Designing a minibinder against malonyl CoA-acyl carrier protein transacylase

The target is malonyl CoA-acyl carrier protein transacylase from Eubacteriales.

Target sequence: MNYGFAFFPGQGAQAPGMGKDLYENSQAAKLVFEEASEGAGLDVAKLCFESDKETLSRTENSQIAIFTHSMAAWAALKEAGVEFKAAAGFSLGEYTALAAAGVVSLADGVKIVSMRGKLMQQAADSIDGGMAAILGLEDSVIEEACAKVTSGVVRPVNYNCPGQLVIAGEKAALAEAIENCKAAGARRALPLAVSGAFHTPLMAKAAAELRAYVADFTFSAPKMDIYSNLDGKVYDCSDLPAHLEQHMISPVRWTQLVKNGMAAGLTSACEIGPGKTLTGFAGKISKELTCKTVQDMAGVEAACH

Starting binder, 66 residues: VDLFFDFFDDDDDADLFFFIIQLIKLAEKNGYPGYEDVYAALKRFENGEFTEKDDEYLDRVADQLQ

Backbone model:
């Protein structure tokens, strides 16, 4: 079975018990958990299967867990003979796409996402920031609403699907931008239960530290096209340290990415890993895009037909 | 939570469900005293009993939690 897009989810998809069915019923998936455990220096299967919600929701833990669950599902799909023309991942999921395309080893990938999670949490702890979802307002209007803000930094950061854009910034600036969006006719504007100002220039220190950390890793040419969050286009994986630095301080352009892939003929997809968020976005982006969820062996089997 | 998305064919219902879920998460994080009332509104939404008064109430809660 051949699909256009492999979609890899981001933070927020984690749940206790994630990946257990794959681990128990796919040798390829089991090996992924074992290799990830060596890379992380902890028992990733135990983290995924036995941790309570609070422990699993810590940023470093959730990024390791989501990355590993997604790579396990990917390995089970590949063992079943399922193939993809291209990959894209949402924020954290771009690192999973890099590993799936062979740009970085699984063990090195888990080390990198562990450090990413640590650096992002440190930045969130040092900045009084947050995120808010803006529903039912045009992207350009939200962009102008953020640009008018004078009380600090706030930016659009997640272009998720038509009618849903997430903004992030310093708490005062975020509140001002929310009021500007309401005044411009947003159907809803709601602060999220997230304290970080991720994908804004406020992440600059964490991004530079991540760049320095990954500079000594070995990166290979991609075995498949990877569509980047930065501009929604195929990225040739030249200068990955600089790319990953920019990725942390720049918006996730998901709608544009998906539309660019569809224009290139990628009209079928699987969301590979925990959750159904990207499948939901796919449905709102285009009726011509089909997306299957692959969280467990039932999802793997469904993808084969 | 993600499973509940599979039941919605209407974009407006899906957006409202997303809003209610995010509001519950925010209320829980902040220790909002009215958490049980917010959760009751979710139950009415799931049972097809959600009203304009519920919508107005949830908007007021969102404003209080900013």
């Amino acid at each position: 079975m051949n699909y256009g897009f492999a979609f890899f989810p981001g933070q927020g998809a984690q749940a206790p018990g994630m990946g257990k069915d794959l681990y128990e019923n796919s040798q390829a998936a089991k090996l992924v958990f074992e290799e990830a455990s060596e890379g992380a220096g902890l028992d990733v299967a135990k983290l995924c299967f036995e941790s309570d919600k609070e422990t699993l929701s810590r940023t470093e833990n959730s990024q390791i867990a989501i990355f590993t669950h997604s790579m396990a599902a990917w390995a089970a799909l590949k063992e079943a003979g399922v193939e993809f023309k291209a990959a894209a991942g949402f924020s954290l999921g771009e690192y999973t796409a890099l590993a799936a395309a062979g740009v970085v080893s699984l063990a090195d990938g888990v080390k990198i996402v562990s450090m990413r999670g640590k650096l992002m949490q440190q930045a969130a702890d040092s900045i009084d920031g947050g995120m808010a979802a803006i529903l039912g307002l045009e992207d350009s209007v939200i962009e102008e609403a953020c640009a008018k803000v004078t009380s600090g930094v706030v930016r659009p950061v997640n272009y998720n699907c038509p009618g849903q854009l997430v903004i992030a910034g310093e708490k005062a600036a975020l509140a001002e931008a929310i009021e500007n969006c309401k005044a411009a006719g947003a159907r809803r504007a709601l602060p999220l239960a997230v304290s970080g100002a991720f994908h804004t220039p406020l992440m600059a220190k964490a991004a530079a530290e991540l760049r320095a950390y990954v500079a000594d890793f070995t990166f290979s040419a991609p075995k498949m096209d990877i569509y980047s969050n930065l501009d929604g286009k195929v990225y040739d994986c030249s200068d990955l340290p600089a790319h990953l630095e920019q990725h942390m301080i720049s918006p996730v352009r998901w709608t544009q990415l998906v539309k660019n892939g569809m224009a290139a003929g990628l009209t079928s997809a699987c969301e590979i890993g925990p959750g159904k968020t990207l499948t939901g976005f796919a449905g709102k982006i285009s009726k011509e895009l089909t997306c299957k969820t692959v969280q467990d062996m039932a999802g793997v089997e469904a993808a084969c037909h | 939570v993600d499973l509940f998305f599979d039941f919605f064919d209407d974009d407006d219902d899906a957006d409202l469900f997303f809003f209610i879920i995010q509001l519950i998460k925010l209320a829980e994080k902040n220790g909002y005293p009215g958490y049980e009332d917010v959760y009751a509104a979710l139950k009415r939404f799931e049972n097809g009993e959600f009203t304009e008064k519920d919508d107005e109430y949830l908007d007021r809660v969102a404003d209080q939690l900013q």

All structures and changes in binding described here come from computation, not from measurement.

1. What does D2R + Q22N do to the starting design, the first incumbent? Result: predicted binding is about the same, so the incumbent stays. The binder's loop residue Asp2 rests against target Lys276, whereas Arg2 finds no lasting partner, perhaps because like charges repel. In the binder's second helix, Gln22 reaches target Leu190 and Leu192, and the shorter Asn22 reaches only Leu192. The binder also shifts on the target.

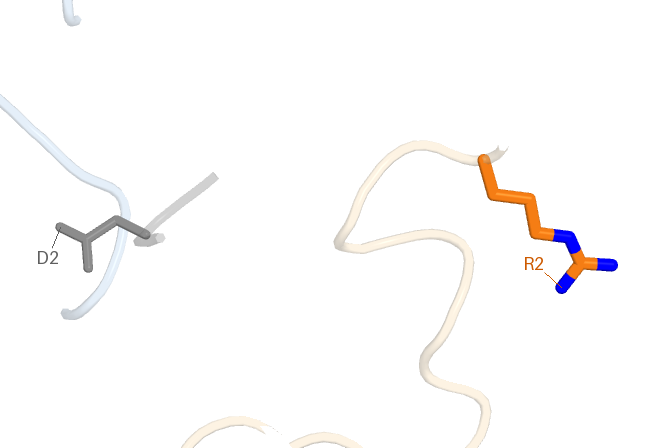
D2R, with the old binder laid onto the new pose and no target residue near enough to draw; close-ups show old side chains in gray, new ones in orange and target residues in blue. Here and below, any dashes link polar atoms that lie close in one sampled model; some don't hold up in repeat predictions, and the text doesn't count them.

2. How does F19L + D55E fare? Result: the variant is a poorer predicted binder and is dropped. In the incumbent, Phe19 lies against target Arg188 and Leu190, while Asp55, in the binder's fourth helix, forms a salt bridge with Arg188. The variant cannot be placed reliably, so its contacts are unknown. Glutamate keeps the charge, which makes the lost aromatic ring a plausible cause, though the swaps are not separated.

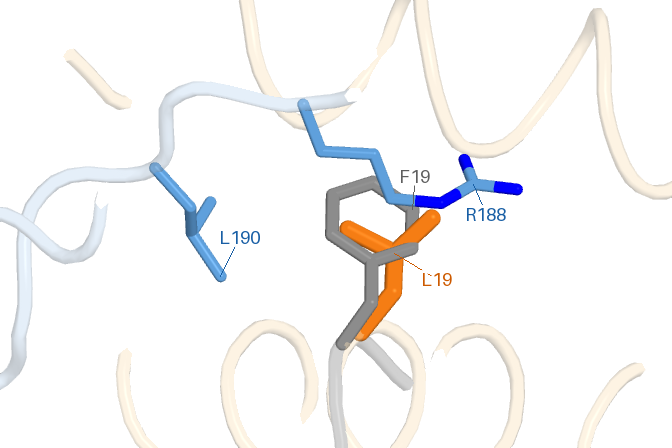
F19L beside target Arg188 and Leu190, with the variant laid onto the earlier design's pose.

3. What comes of L26Y + K29L? Result: the predicted effect is negative, and the incumbent stands. Binder Leu26 and Lys29, both in the second helix, normally sit on target Pro191 and Ala193, where a strand runs into a loop. With no dependable pose for the variant, it is unclear whether the bulkier tyrosine or the loss of lysine is responsible.

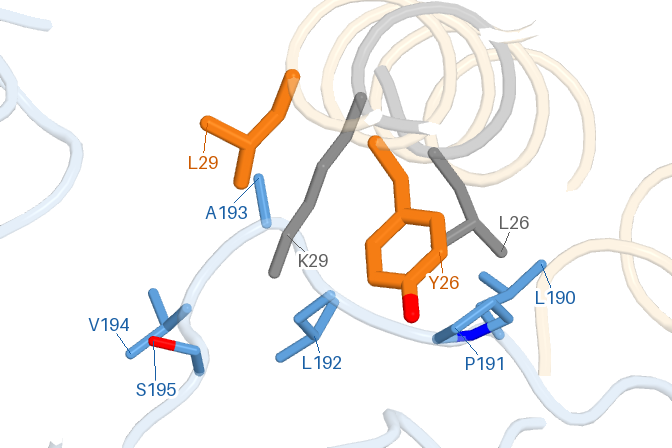
L26Y and K29L with the target stretch from Leu190 to Ser195.

4. Does L16M + D59G change the picture? Result: the pair is predicted to diminish binding and is discarded. Binder Leu16 only grazes target Arg188, but Asp59 makes a salt bridge to it. Glycine cannot supply that charge and tends to destabilize helices, so D59G is the likelier culprit. The variant's position is too uncertain to confirm this.

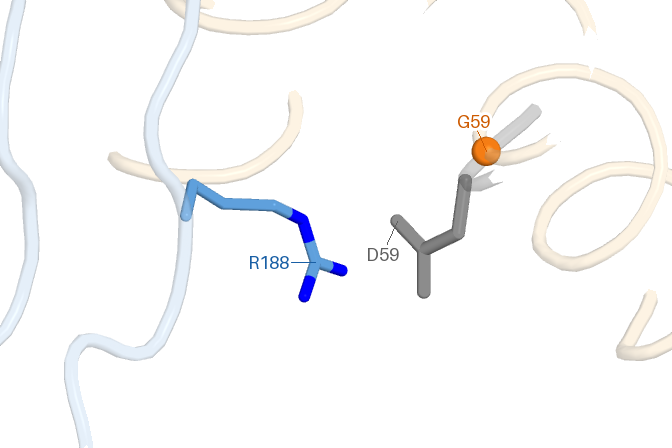
D59G next to target Arg188.

5. What happens with F18H + D55S + Q66F? Result: this variant is a poorer predicted binder, and none of its swaps is kept. In the incumbent, Phe18 covers target Ala133, Leu135 and Gln164, Asp55 pairs with Arg188, and the terminal Gln66 touches Pro191. The swaps make a nonpolar contact more polar, remove a charge and add a ring at the chain's end. No trustworthy pose emerges to help divide the blame.

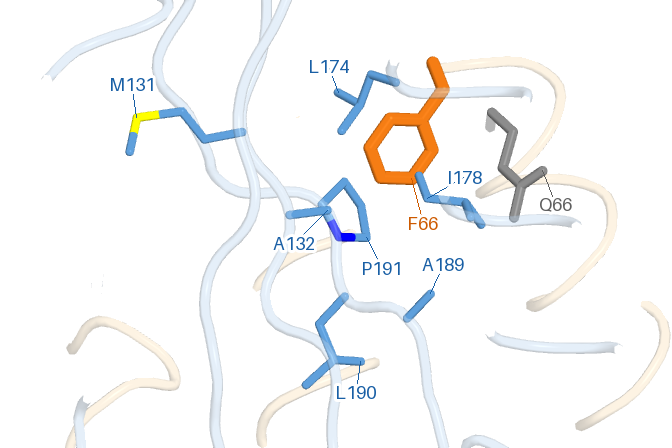
Q66F among target residues including Ile178, Ala189, Leu190 and Pro191.

6. What is the effect of D55E + A62L? Result: the predicted effect is positive, and this variant becomes the incumbent. Where binder Asp55 pairs only with target Arg188, the longer Glu55 bridges both Arg187 and Arg188. Along the same helix, Leu62 settles onto target Leu190, which Ala62 hardly reaches, although binder Leu23 loses its contact there. Extra reach may help at both positions. D55E also appears in variant 2, hinting that F19L caused that setback.

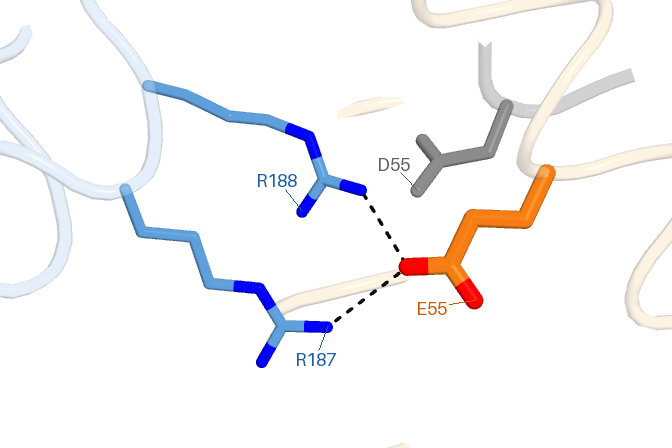
D55E with target Arg187 and Arg188.

7. How does L16M + L26Y compare with the new incumbent? Result: it is predicted to diminish binding and is set aside. Binder Met16 brushes target Arg188, where Leu16 has no stable contact, and Tyr26 adds target Leu192 to the existing contact with Pro191. Elsewhere, binder Asp2 and Asp12 gain salt bridges to target Lys276 and Arg187, and binder Leu23 returns to Leu190. These gains do not explain the decline.

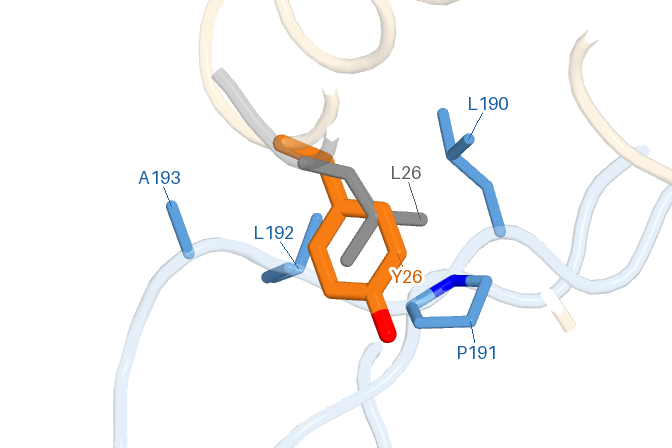
L26Y beside target Leu190, Pro191, Leu192 and Ala193.

8. What does F18Y + K29F bring? Result: the predicted effect is neutral, leaving the incumbent in place. Binder Tyr18 meets the same target residues as Phe18, namely Ala133, Leu135 and Gln164. Binder Phe29 lies on target Ala193 just as Lys29 does. Both rings seem to be accommodated without finding new partners.

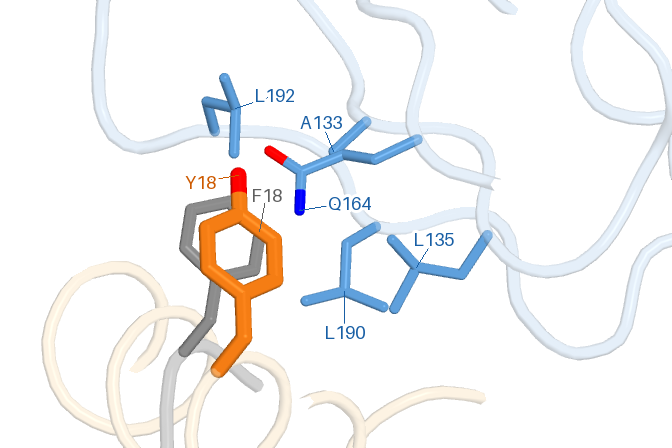
F18Y with target Ala133, Leu135, Gln164, Leu190 and Leu192.

9. What follows from A14I + Q22N + K29F? Result: the variant is a better predicted binder and takes over as incumbent. Binder Ala14 has no consistent contact, but Ile14 fits against Gly280, Gly283 and Lys284 on a target helix. Glycines leave a helix surface open, which may suit a branched nonpolar side chain. Binder Asn22 keeps target Leu190 but gives up Leu192, and Phe29 stays on Ala193. Binder Asp11 now touches target Lys284, Lys25 hydrogen-bonds to the backbone of target Gly12, and Asp59 pairs with Arg187. Meanwhile binder Phe5 leaves Gly280 and Phe19 leaves Leu190. Since Q22N and K29F each appear in a neutral variant, A14I is the leading explanation, though it is never tested alone.

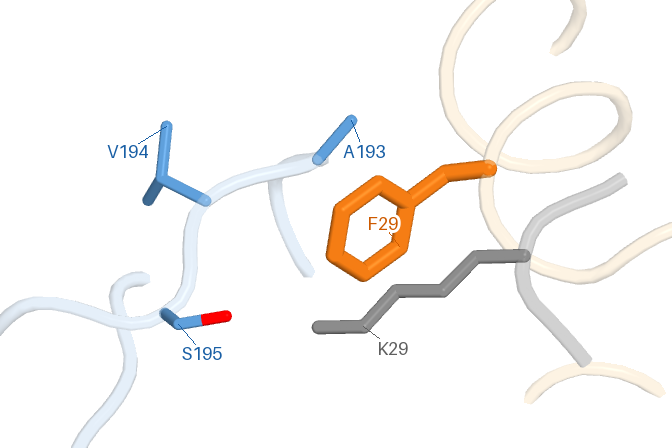
K29F with target Ala193, Val194 and Ser195.

10. How does the incumbent respond to F18Y + L26Y? Result: the predicted effect is strongly negative, and both swaps are rejected. Binder Tyr18 retains the contacts of Phe18, adds target Leu190 and hydrogen-bonds to Gln164. Tyr26 again spans target Pro191 and Leu192. Binder Phe19 and Leu23 regain Leu190, while Asp59 loses its bridge to target Arg187. The contacts do little to explain so large a drop. Suspicion falls on L26Y, because all three variants carrying it fare worse, whereas F18Y is tolerated in variant 8.

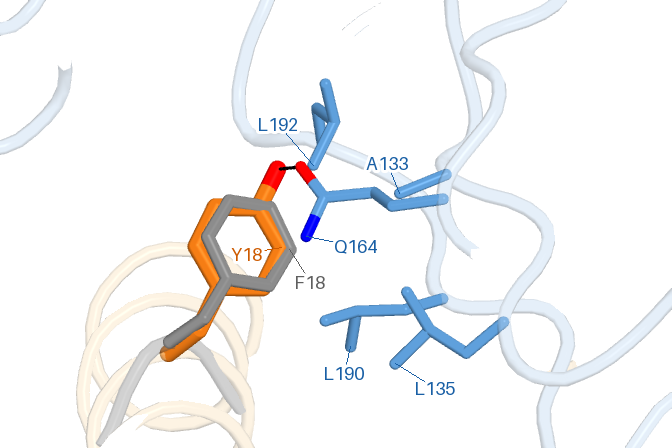
F18Y amid target Ala133, Leu135, Gln164, Leu190 and Leu192.

11. What about D13K + I21H? Result: the pair is predicted to boost binding and joins the incumbent. Neither of these second-helix positions holds a steady contact with the target, before or after. However, binder Phe18 moves from target Ala133, Leu135 and Gln164 to Thr277 and Gly280, and binder Phe4 picks up target Lys276. The benefit may be indirect, arising from how the binder's helix is seated.

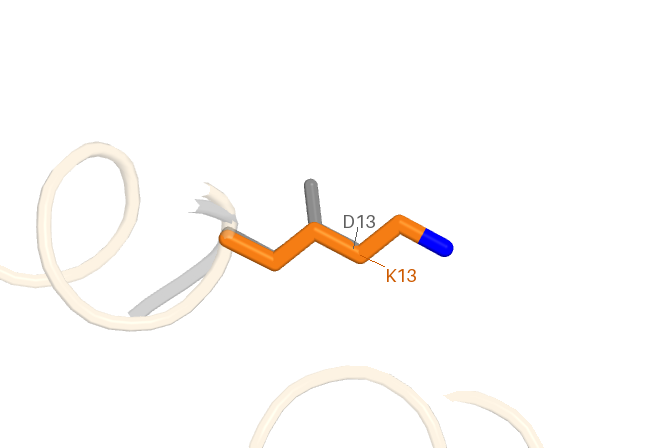
D13K, with no target residue close enough to be drawn.

12. Where does F4D + I24V lead? Result: to a better predicted binder, which becomes the incumbent. The binder's loop residue Phe4 leans on target Lys276, but Asp4 makes no lasting contact despite its complementary charge. Position 24 has no steady target partner as either isoleucine or valine. Binder Phe29 extends onto target Val194, and Gln66 comes off Pro191. These changes offer no clear reason for the gain.

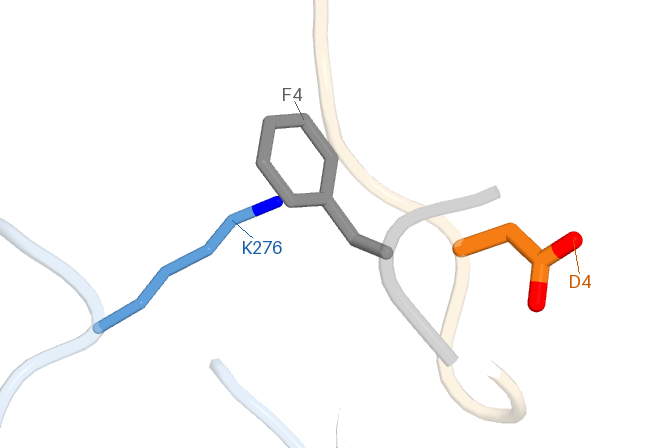
F4D near target Lys276.

13. What does E55Q + Q66I do? Result: it is predicted to diminish binding sharply, so the incumbent remains. Binder Glu55 bridges target Arg187 and Arg188, while Gln55, similar in size but uncharged, scarcely meets Arg188. Binder Gln66 hydrogen-bonds to the backbone of target Ala189, which an isoleucine side chain cannot do, and Ile66 rests on Pro191 instead. Binder Leu62 also loses Arg188, though Asp15 gains a bridge to Arg187. The lost polar interactions probably matter, but their shares are unknown.

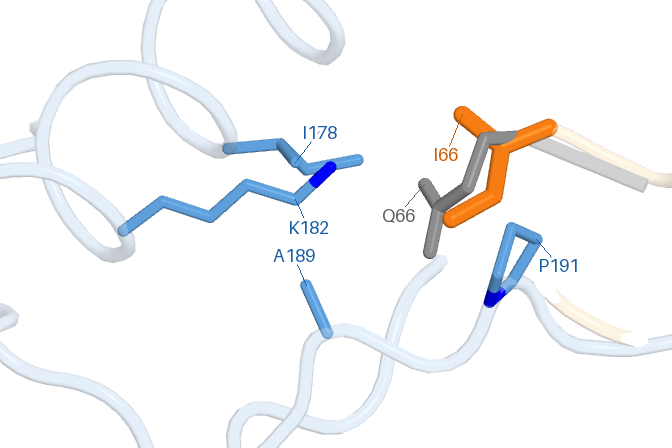
Q66I with target Ile178, Lys182, Ala189 and Pro191.

14. How does D11H + I14L perform? Result: the predicted effect is negative, and the variant is not kept. Binder His11 still touches target Lys284 but lacks the negative charge of Asp11. Leu14 keeps target Gly280 and Lys284 but misses Gly283, suggesting that isoleucine's shape fits better. Binder Phe18 also leaves target Thr277, Gly280 and Phe281 for its earlier site at Ala133, Leu135 and Gln164.

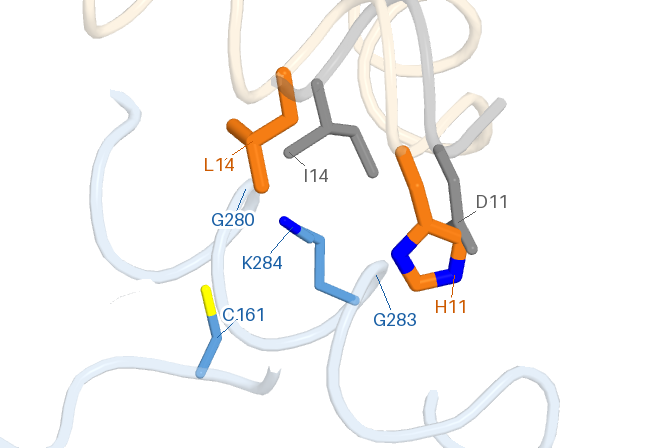
I14L and D11H with target Cys161, Gly280, Gly283 and Lys284.

15. What results from F17D + K25N? Result: predicted binding is essentially unchanged, and the incumbent holds. Binder Phe17 only skims target Lys276, whereas Asp17 forms a salt bridge with it. Position 25 trades a hydrogen bond to the backbone of target Gly12 for one to target Lys53. Binder Phe18 returns to its earlier site, and Phe8 loses target Lys276, Thr279 and Gly280. The gains and losses may cancel.

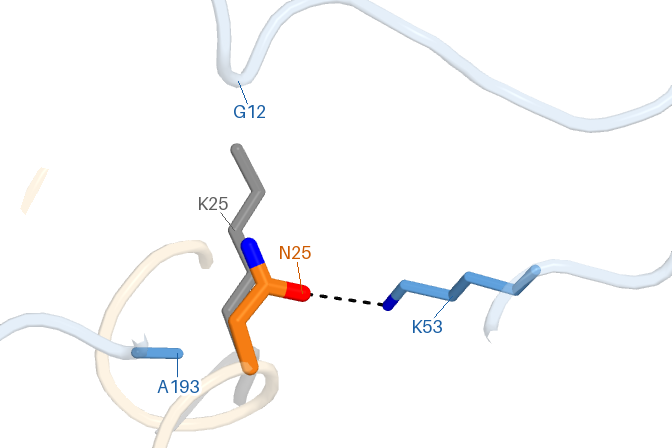
K25N with target Gly12, Lys53 and Ala193.

The best design is variant 12, which carries F4D + D13K + A14I + I21H + Q22N + I24V + K29F + D55E + A62L. It is a far better predicted binder than the start, and its interface is modelled with confidence.

Final sequence: VDLDFDFFDDDDKIDLFFFIHNLVKLAEFNGYPGYEDVYAALKRFENGEFTEKDEEYLDRVLDQLQ

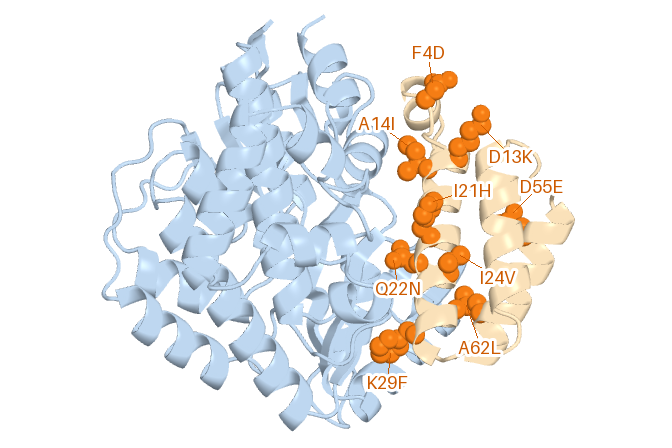
The final complex, with the target in pale blue, the binder in pale orange and side chains that differ from the start as orange spheres.

What does this target want from a binder? The predictions favor acidic side chains facing its basic residues: binder Glu55 at Arg187 and Arg188, Asp59 at Arg188, Asp11 and Asp15 at Lys284, and Glu28 at Lys53. They also favor nonpolar cover on two surfaces. On the target helix around Gly280, this comes from binder Phe8, Phe18 and the branched Ile14. Along target Arg188 to Val194, it comes from binder Phe19, Leu62, Leu26 and Phe29, with the small polar Asn22 alongside. Binder Lys25 and Gln66 add hydrogen bonds to the target backbone at Gly12 and Ala189.

Because swaps always come in groups, the cautions are inferences. The predictions argue against removing the charge at binder positions 55 or 59, placing tyrosine at 26 or a nonpolar residue at 66, and replacing Phe19 or Ile14 with leucine. Extra contacts do not guarantee better predicted binding, and positions that make no steady contact with the target can still be worth varying.